A nanobody against a bacterial cupin domain

The surface covered by this nanobody was made of strands and loops: an extended loop near the target's N-terminus, a neighboring strand with the turn that followed it, and a few residues from later in the chain. It offered a mixture of charged, polar and nonpolar side chains. The target was a bacterial (S)-ureidoglycine aminohydrolase cupin domain-containing protein, possibly just one domain of it.

Target sequence: MNISSIIPIGREGRTAFVPPLDSYQILSDSWIEQEFHSLRTRSSQVTVGYWTGEPGRVRIEPWPYTEVCVIKAGRVAVVDSDGRQREFGPGDSFIVPKGFVGEWVTLEPAAKVFIAVE

Starting nanobody: EVQLVESGGGLVQPGGSLRLSCAASGFTSSNYAMAWFRQAPGKEREFVAESISEKRTGYGASVVGRFTMSRDDSKNTVYLQMNSLRAEDTAVYYCAANEGAEVNYEYDYWGQGTLVTVSS

All structures and binding outcomes here were computed, not measured. Numbering is sequential along each chain and follows no antibody scheme. Mutations always refer to the binder.

In the starting model, the nanobody's E50 (CDR2) and E102 (CDR3) formed salt bridges with target R40, while its F47, I52 and Y105 lay against target F17. Binder Y59 made a backbone-to-backbone hydrogen bond with target V18, and binder R56 paired with target E118. This design was the first lead.

Round 1 introduced N104P in CDR3, and predicted binding improved relative to the starting design. The asparagine had hydrogen-bonded to the backbone of target G13 and rested against R14. Proline lay instead along target H37, S38, L39 and R40. Binder E102 lost its salt bridge but reached target T41, and binder Y105 left target F17. Proline's compact, rigid ring may have suited the strand and steadied the loop. The variant became the current lead.

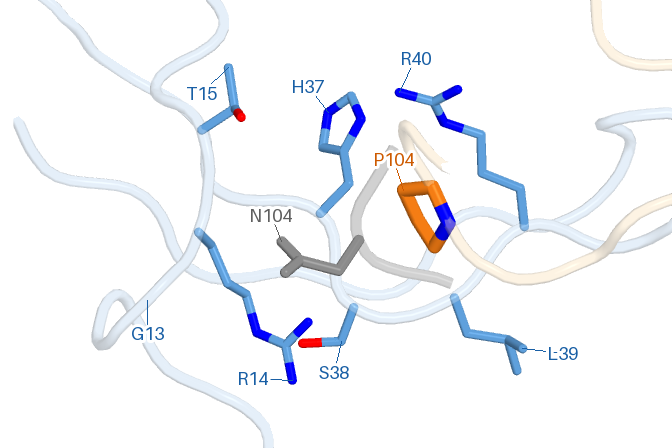
N104P near target G13, R14 and H37 to R40, with the old side chain gray, the new one orange and target residues blue. Dashes in these pictures mark polar contacts in a single prediction; the description keeps to bonds found in a majority of the models.

In round 2, the story with Y59N in CDR2 was that it was predicted to bind about as well as the current lead. Asparagine gave up the tyrosine's contact with target P20 but kept the backbone bond to V18, suggesting that the ring contributed little. The lead was unchanged.

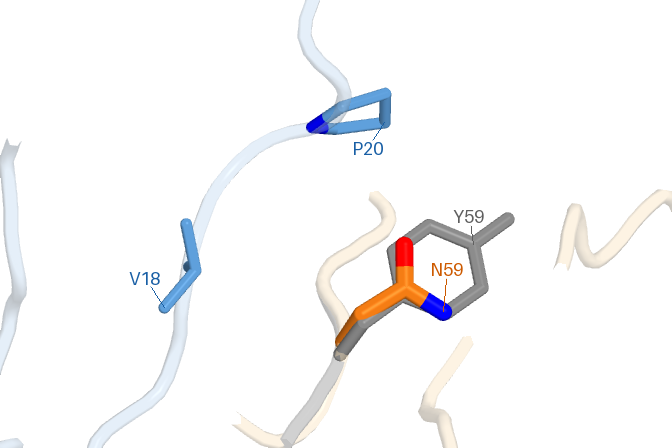
Y59N beside target V18 and P20.

Round 3's N31Q/E50G/G58A looked, in the model, like a far worse binder than the current lead, and it could not be placed reliably. In the lead, N31 (CDR1) and G58 (CDR2) only grazed the target, whereas E50 held a salt bridge to target R40. Removing that charge was a plausible cause, though not an isolated one. The variant was dropped.

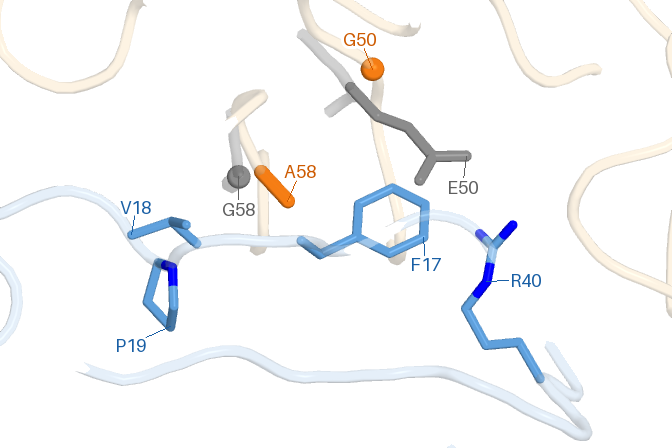
G58A and E50G with target F17, V18, P19 and R40.

In round 4, it seemed that G58L/Y105D left predicted affinity higher. Leucine covered target F17 and P19, which glycine had only brushed. In CDR3, aspartate gave up the tyrosine's hydrogen bond to target R40 and bonded to both the side chain and backbone of T15. Either the nonpolar contact or the new hydrogen bonds could have helped, and both mutations entered the lead.

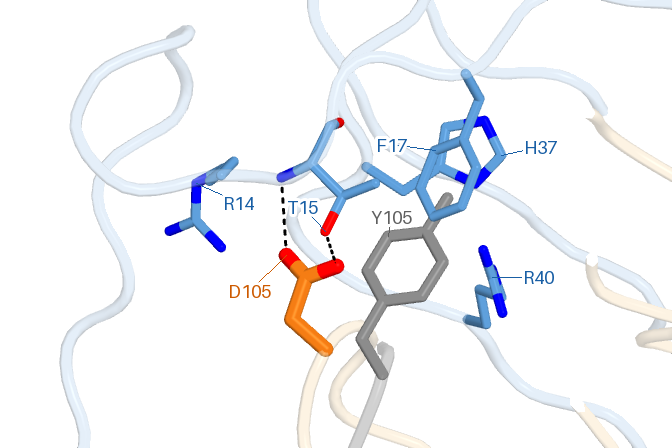
Y105D among target R14, T15, F17 and R40.

For round 5, calculations indicated that I52T/R56T/N98R disfavored complex formation. The smaller threonine at 52 lost most of isoleucine's contact with target R40. Neither residue at 56 had a steady partner in these models. In CDR3, arginine replaced a noncontacting asparagine and brought positive charge close to target R40, so repulsion may have added to the poorer fit. None was kept.

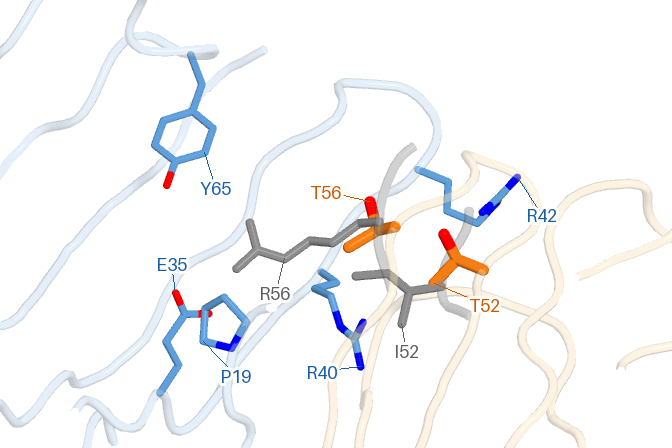
R56T and I52T with target P19, E35, R40, R42 and Y65.

In round 6, Y32V/Y59A/P104L greatly weakened predicted binding and left no trustworthy model of the complex. Y32 in CDR1 had made no stable contact, and Y59 had already tolerated one replacement. Suspicion therefore fell on losing P104 from the target's H37 to R40 strand, although the effects could not be separated. The lead stood.

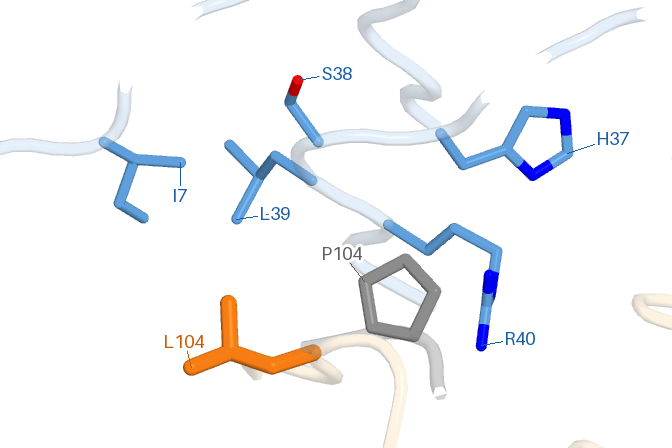
P104L beside target I7 and H37 to R40.

Round 7 introduced S53N/L58G/G100Y, and predicted binding improved over the current lead. Tyrosine gave CDR3 a contact with target R42 that glycine had lacked, and aromatic rings often lie well against arginine. Asparagine 53 in CDR2 came within light reach of target S43 and S44. Restoring G58 gave up leucine's contacts with target F17 and P19, while binder I52 settled against F17. All three were carried forward, with the credit undivided.

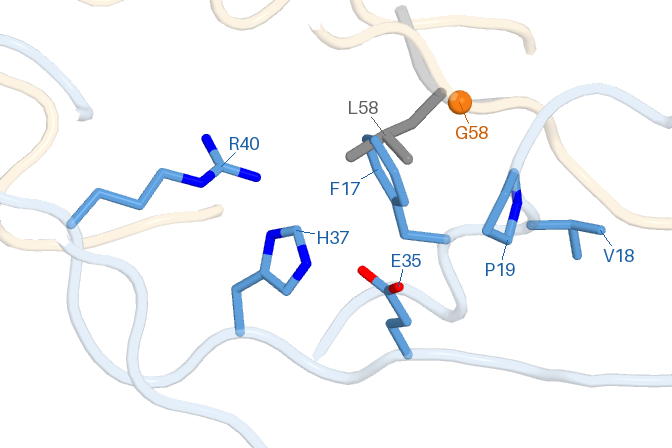
L58G near target F17, V18 and P19.

In round 8, the upshot for G58T was far weaker predicted binding. Glycine had skimmed target F17 and V18, and with threonine the binder's position became uncertain. Bulk alone was an incomplete explanation, since an earlier lead had carried leucine here. Threonine branches right beside the backbone, which may have been awkward in this setting. Glycine stayed.

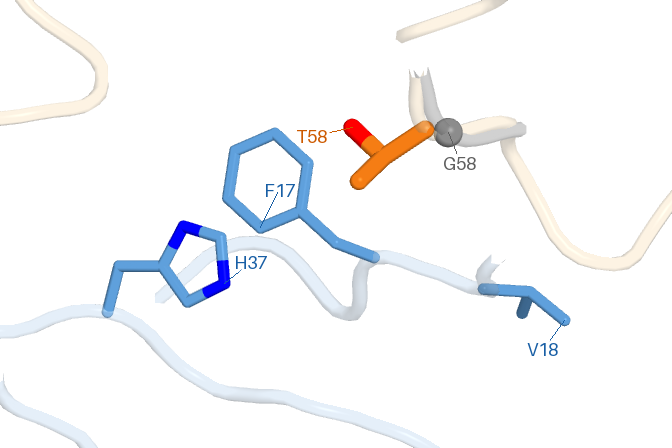
G58T beside target F17, V18 and H37.

Round 9's T57W/E102W looked like a worse binder than the current lead in the prediction. Tryptophan 57 in CDR2 leaned on target P20, which threonine had scarcely reached. Tryptophan 102 met target L39 but lost glutamate's backbone bond to R40 and its contact with R42, while binder A101 gained T41. The new contacts apparently did not repay those losses, and the pair was discarded.

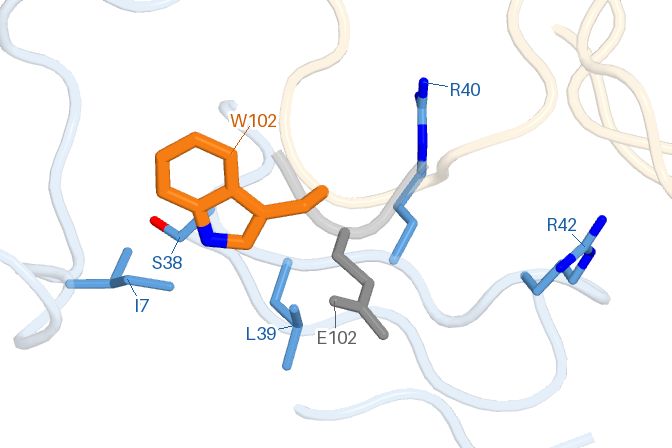
E102W with target S38, L39, R40 and R42.

In round 10, N53S/Y59R appeared to leave predicted affinity far lower, with no dependable bound structure. N53 had lightly touched target S43 and S44, and Y59 had engaged V18 and P20. Arginine may have suited that nonpolar patch poorly, but the contacts did not explain so large a fall. Neither mutation was retained.

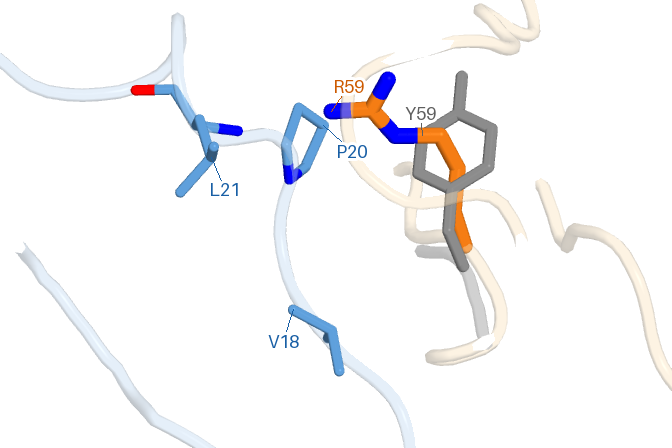
Y59R near target V18, P20 and L21.

Calculations in round 11 indicated that P104K/D105N disfavored the complex. Lysine found no lasting partner where proline had lined the target strand. Asparagine exchanged aspartate's bonds to target T15 for a bond to the G13 backbone. Binder Y100 gained target S43 and binder V103 gained S38 and L39, evidently without compensating. The added positive charge may also have been unwelcome among the target's arginines. The lead remained.

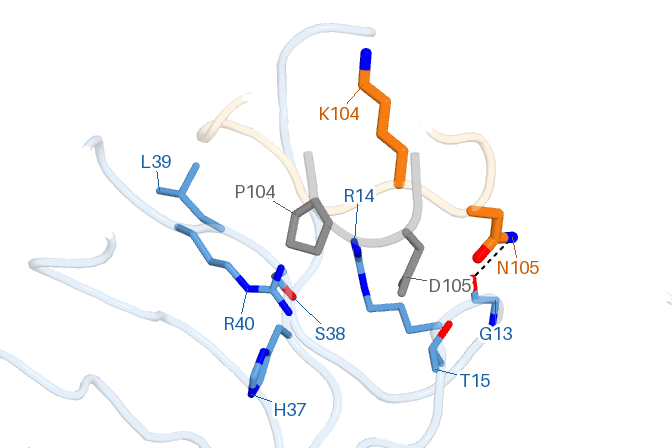
D105N and P104K with target G13, R14, T15 and H37 to R40.

In round 12, A33S/V103D improved predicted binding. Neither original residue had been in steady contact. Serine 33 in CDR1 now just reached target R40, while aspartate 103 in CDR3 formed a salt bridge with target R14, as did binder D105. Matching that arginine with acidic side chains was the likelier benefit, though it was not tested alone. Both mutations joined the lead.

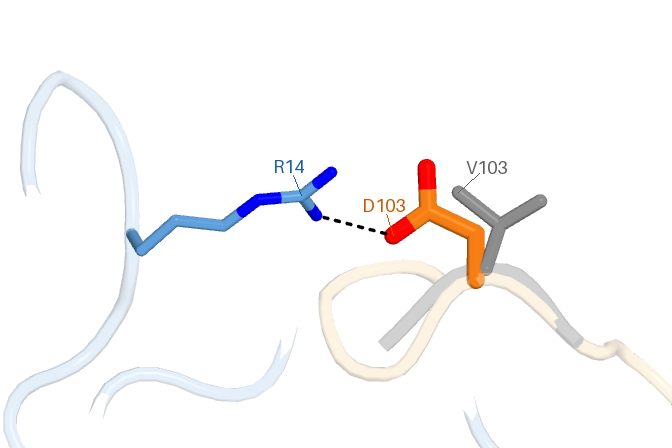
V103D beside target R14.

Round 13 introduced P104D, and predicted binding deteriorated sharply against the current lead. Aspartate kept none of proline's contacts with target H37 to R40, and binder D103 and D105 both lost their salt bridges to target R14. This suggested that proline also held its neighbors in position, a job that extra negative charge could not do. Proline was retained.

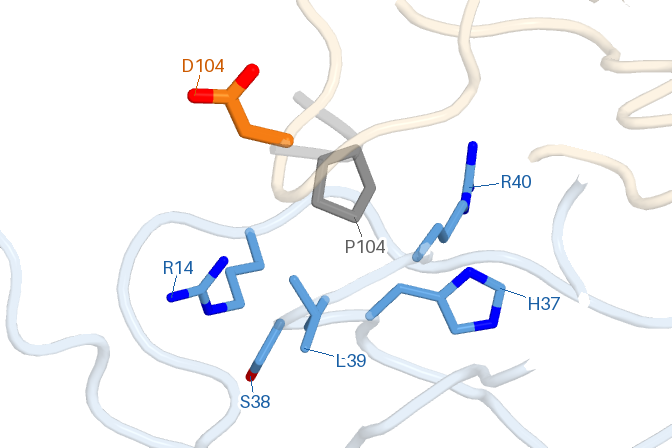
P104D with target R14 and H37 to R40.

In round 14, E50D/G58I came out as a much poorer predicted binder, with no credible placement. Aspartate kept the charge of E50 but may have been too short to reach target R40. Isoleucine, like threonine, put a branch next to the backbone beside target F17 and V18. Either could have been responsible, and both were dropped.

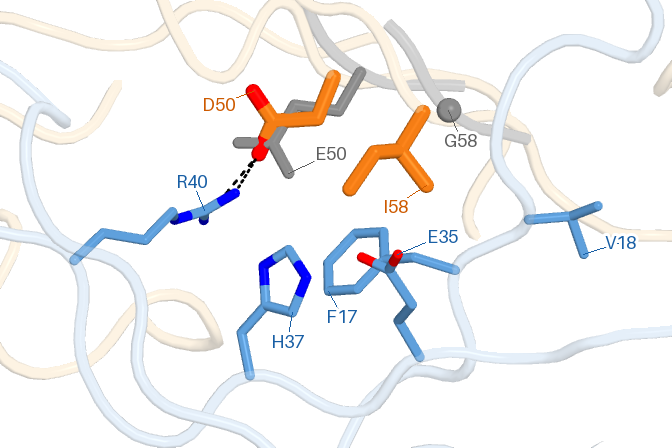
G58I and E50D with target F17, V18 and R40.

Round 15's G58S/P104D looked far worse than the current lead in the model, and its binding geometry was unresolved. It replaced the glycine beside target F17 and V18 and the proline along H37 to R40. Since P104D alone had caused a large fall, little could be learned about serine. The lead held.

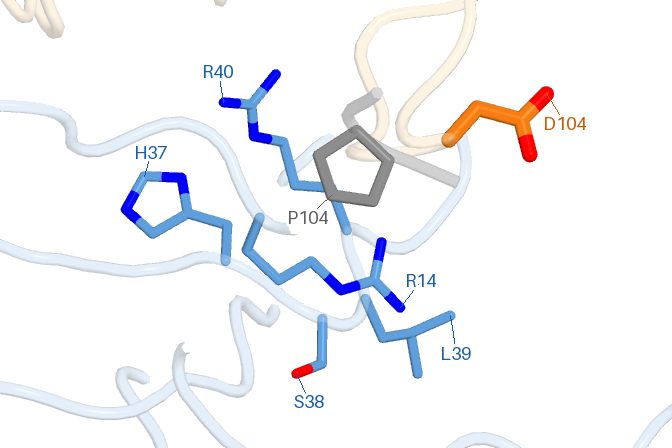
P104D near target R14 and H37 to R40, with the variant overlaid on the earlier design's pose.

In round 16, N31S/T57M seemed to leave predicted affinity higher. Serine lost asparagine's hydrogen bond to the backbone of target R42 and its contact with S43. Methionine, like threonine, only skirted target F17, P19 and P20. The gains lay elsewhere: binder S33 hydrogen-bonded to target R40, and binder I52 met S44 and bonded to it through the backbone. The mutated residues' own contacts did not explain the result, so the loops may have settled differently. This became the lead.

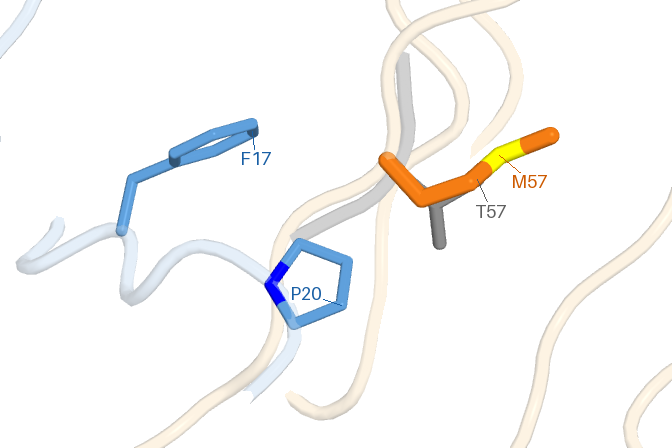
T57M beside target F17 and P20.

For round 17, calculations indicated that I52L/Y59G/Y100F disfavored binding. Leucine kept isoleucine's contacts with target F17, R40 and S44 but lost the backbone bond to S44. Glycine still bonded to target V18 but left P20. Phenylalanine extended tyrosine's reach from target T41, R42 and S43 to R40 and S44 as well. Binder R56 gained a salt bridge to target E35, while binder N53 lost contact with S43. A looser CDR2 may have outweighed the gains, and the variant was set aside.

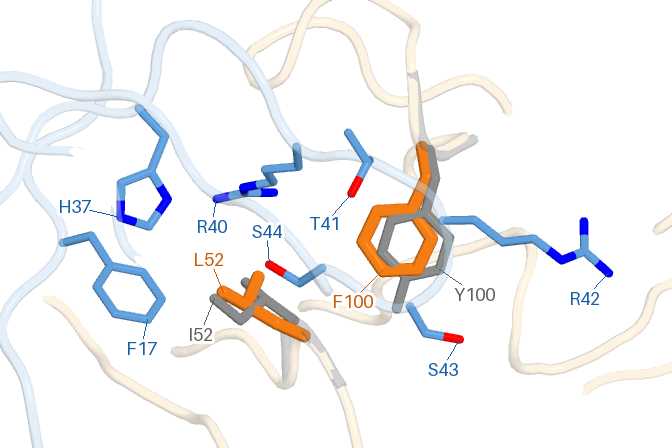
I52L and Y100F with target F17 and R40 to S44.

In round 18, M57I/G58R greatly weakened predicted binding. Isoleucine lost methionine's faint contact with target F17. Arginine reached well beyond glycine, lying against target F17 and P19 and forming a salt bridge with E35. However, binder S33 lost its bond to target R40, and binder I52 lost both F17 and its bond to S44. The new contacts seemed to come at the expense of established ones, and the lead was kept.

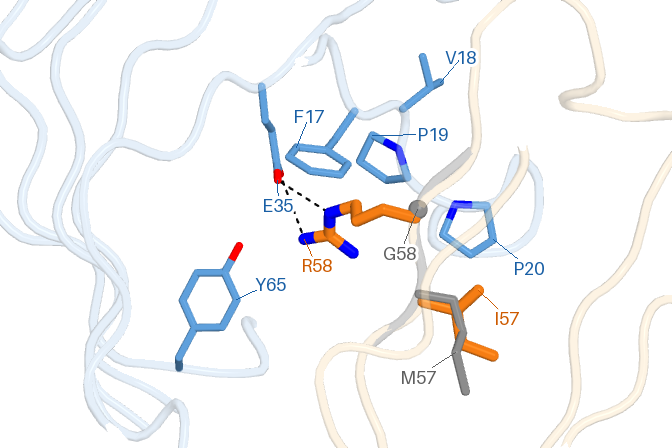
G58R and M57I with target F17, P19, P20 and E35.

Round 19 introduced S33T/G58S, and predicted binding deteriorated greatly relative to the current lead. Threonine retained a hydroxyl but lost serine's hydrogen bond to target R40. Serine 58 and binder E50 now pressed against target F17, while binder I52 lost F17 and its bond to S44, and binder N53 lost its bond to the S43 backbone. Even small additions may have displaced CDR2. Neither was adopted.

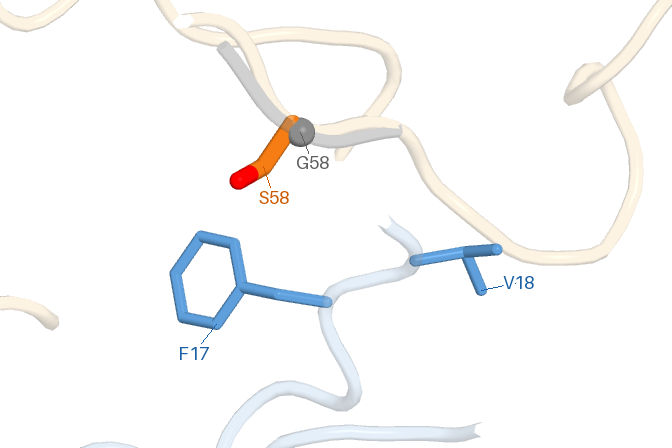
G58S beside target F17 and V18.

The best design overall was the lead from round 16, carrying N31S/A33S/S53N/T57M/G100Y/V103D/N104P/Y105D. Its interface was modelled with confidence, and its predicted binding was far better than that of the starting design.

Final nanobody: EVQLVESGGGLVQPGGSLRLSCAASGFTSSSYSMAWFRQAPGKEREFVAESINEKRMGYGASVVGRFTMSRDDSKNTVYLQMNSLRAEDTAVYYCAANEYAEDPDEYDYWGQGTLVTVSS

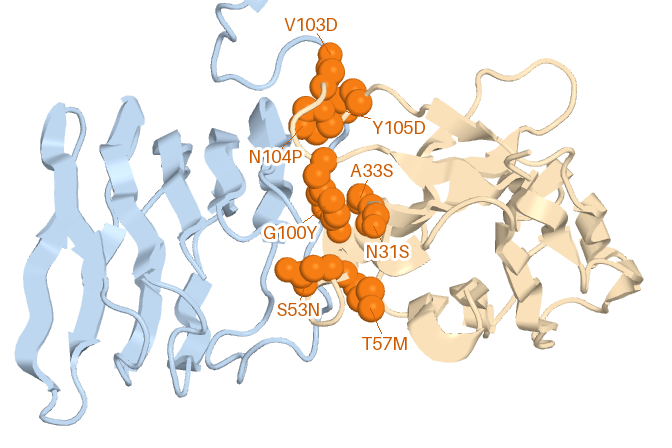
The final complex, with the target pale blue, the binder pale orange and side chains that differ from the start as orange spheres.

The predictions favored a binder that met the target's arginines with acidic, polar and aromatic groups. Target R40 was central, taking a salt bridge from binder E50, a hydrogen bond from S33 and a backbone bond from A101. Target R14 paired with the aspartates at binder positions 103 and 105, with D105 also bonding to target T15. Between those aspartates, proline 104 lay along the target strand and was the best-supported single choice. Binder Y100 covered target T41 to S43.

Elsewhere, the models favored nonpolar F47 and I52 against target F17, polar N53 at target S43 and E118, and basic R56 at target E118. Position 59 supplied a backbone bond to target V18 and accepted asparagine as well as tyrosine. The predictions argued against replacing P104, shortening or removing E50's acidic side chain, and placing positive charge near target R40, though the last two were seen only in combinations. Glycine was the safest residue at binder position 58, where leucine was the only alternative found in an improved design. New contacts were generally not favored when they cost existing hydrogen bonds to the target's R40 to S44 segment.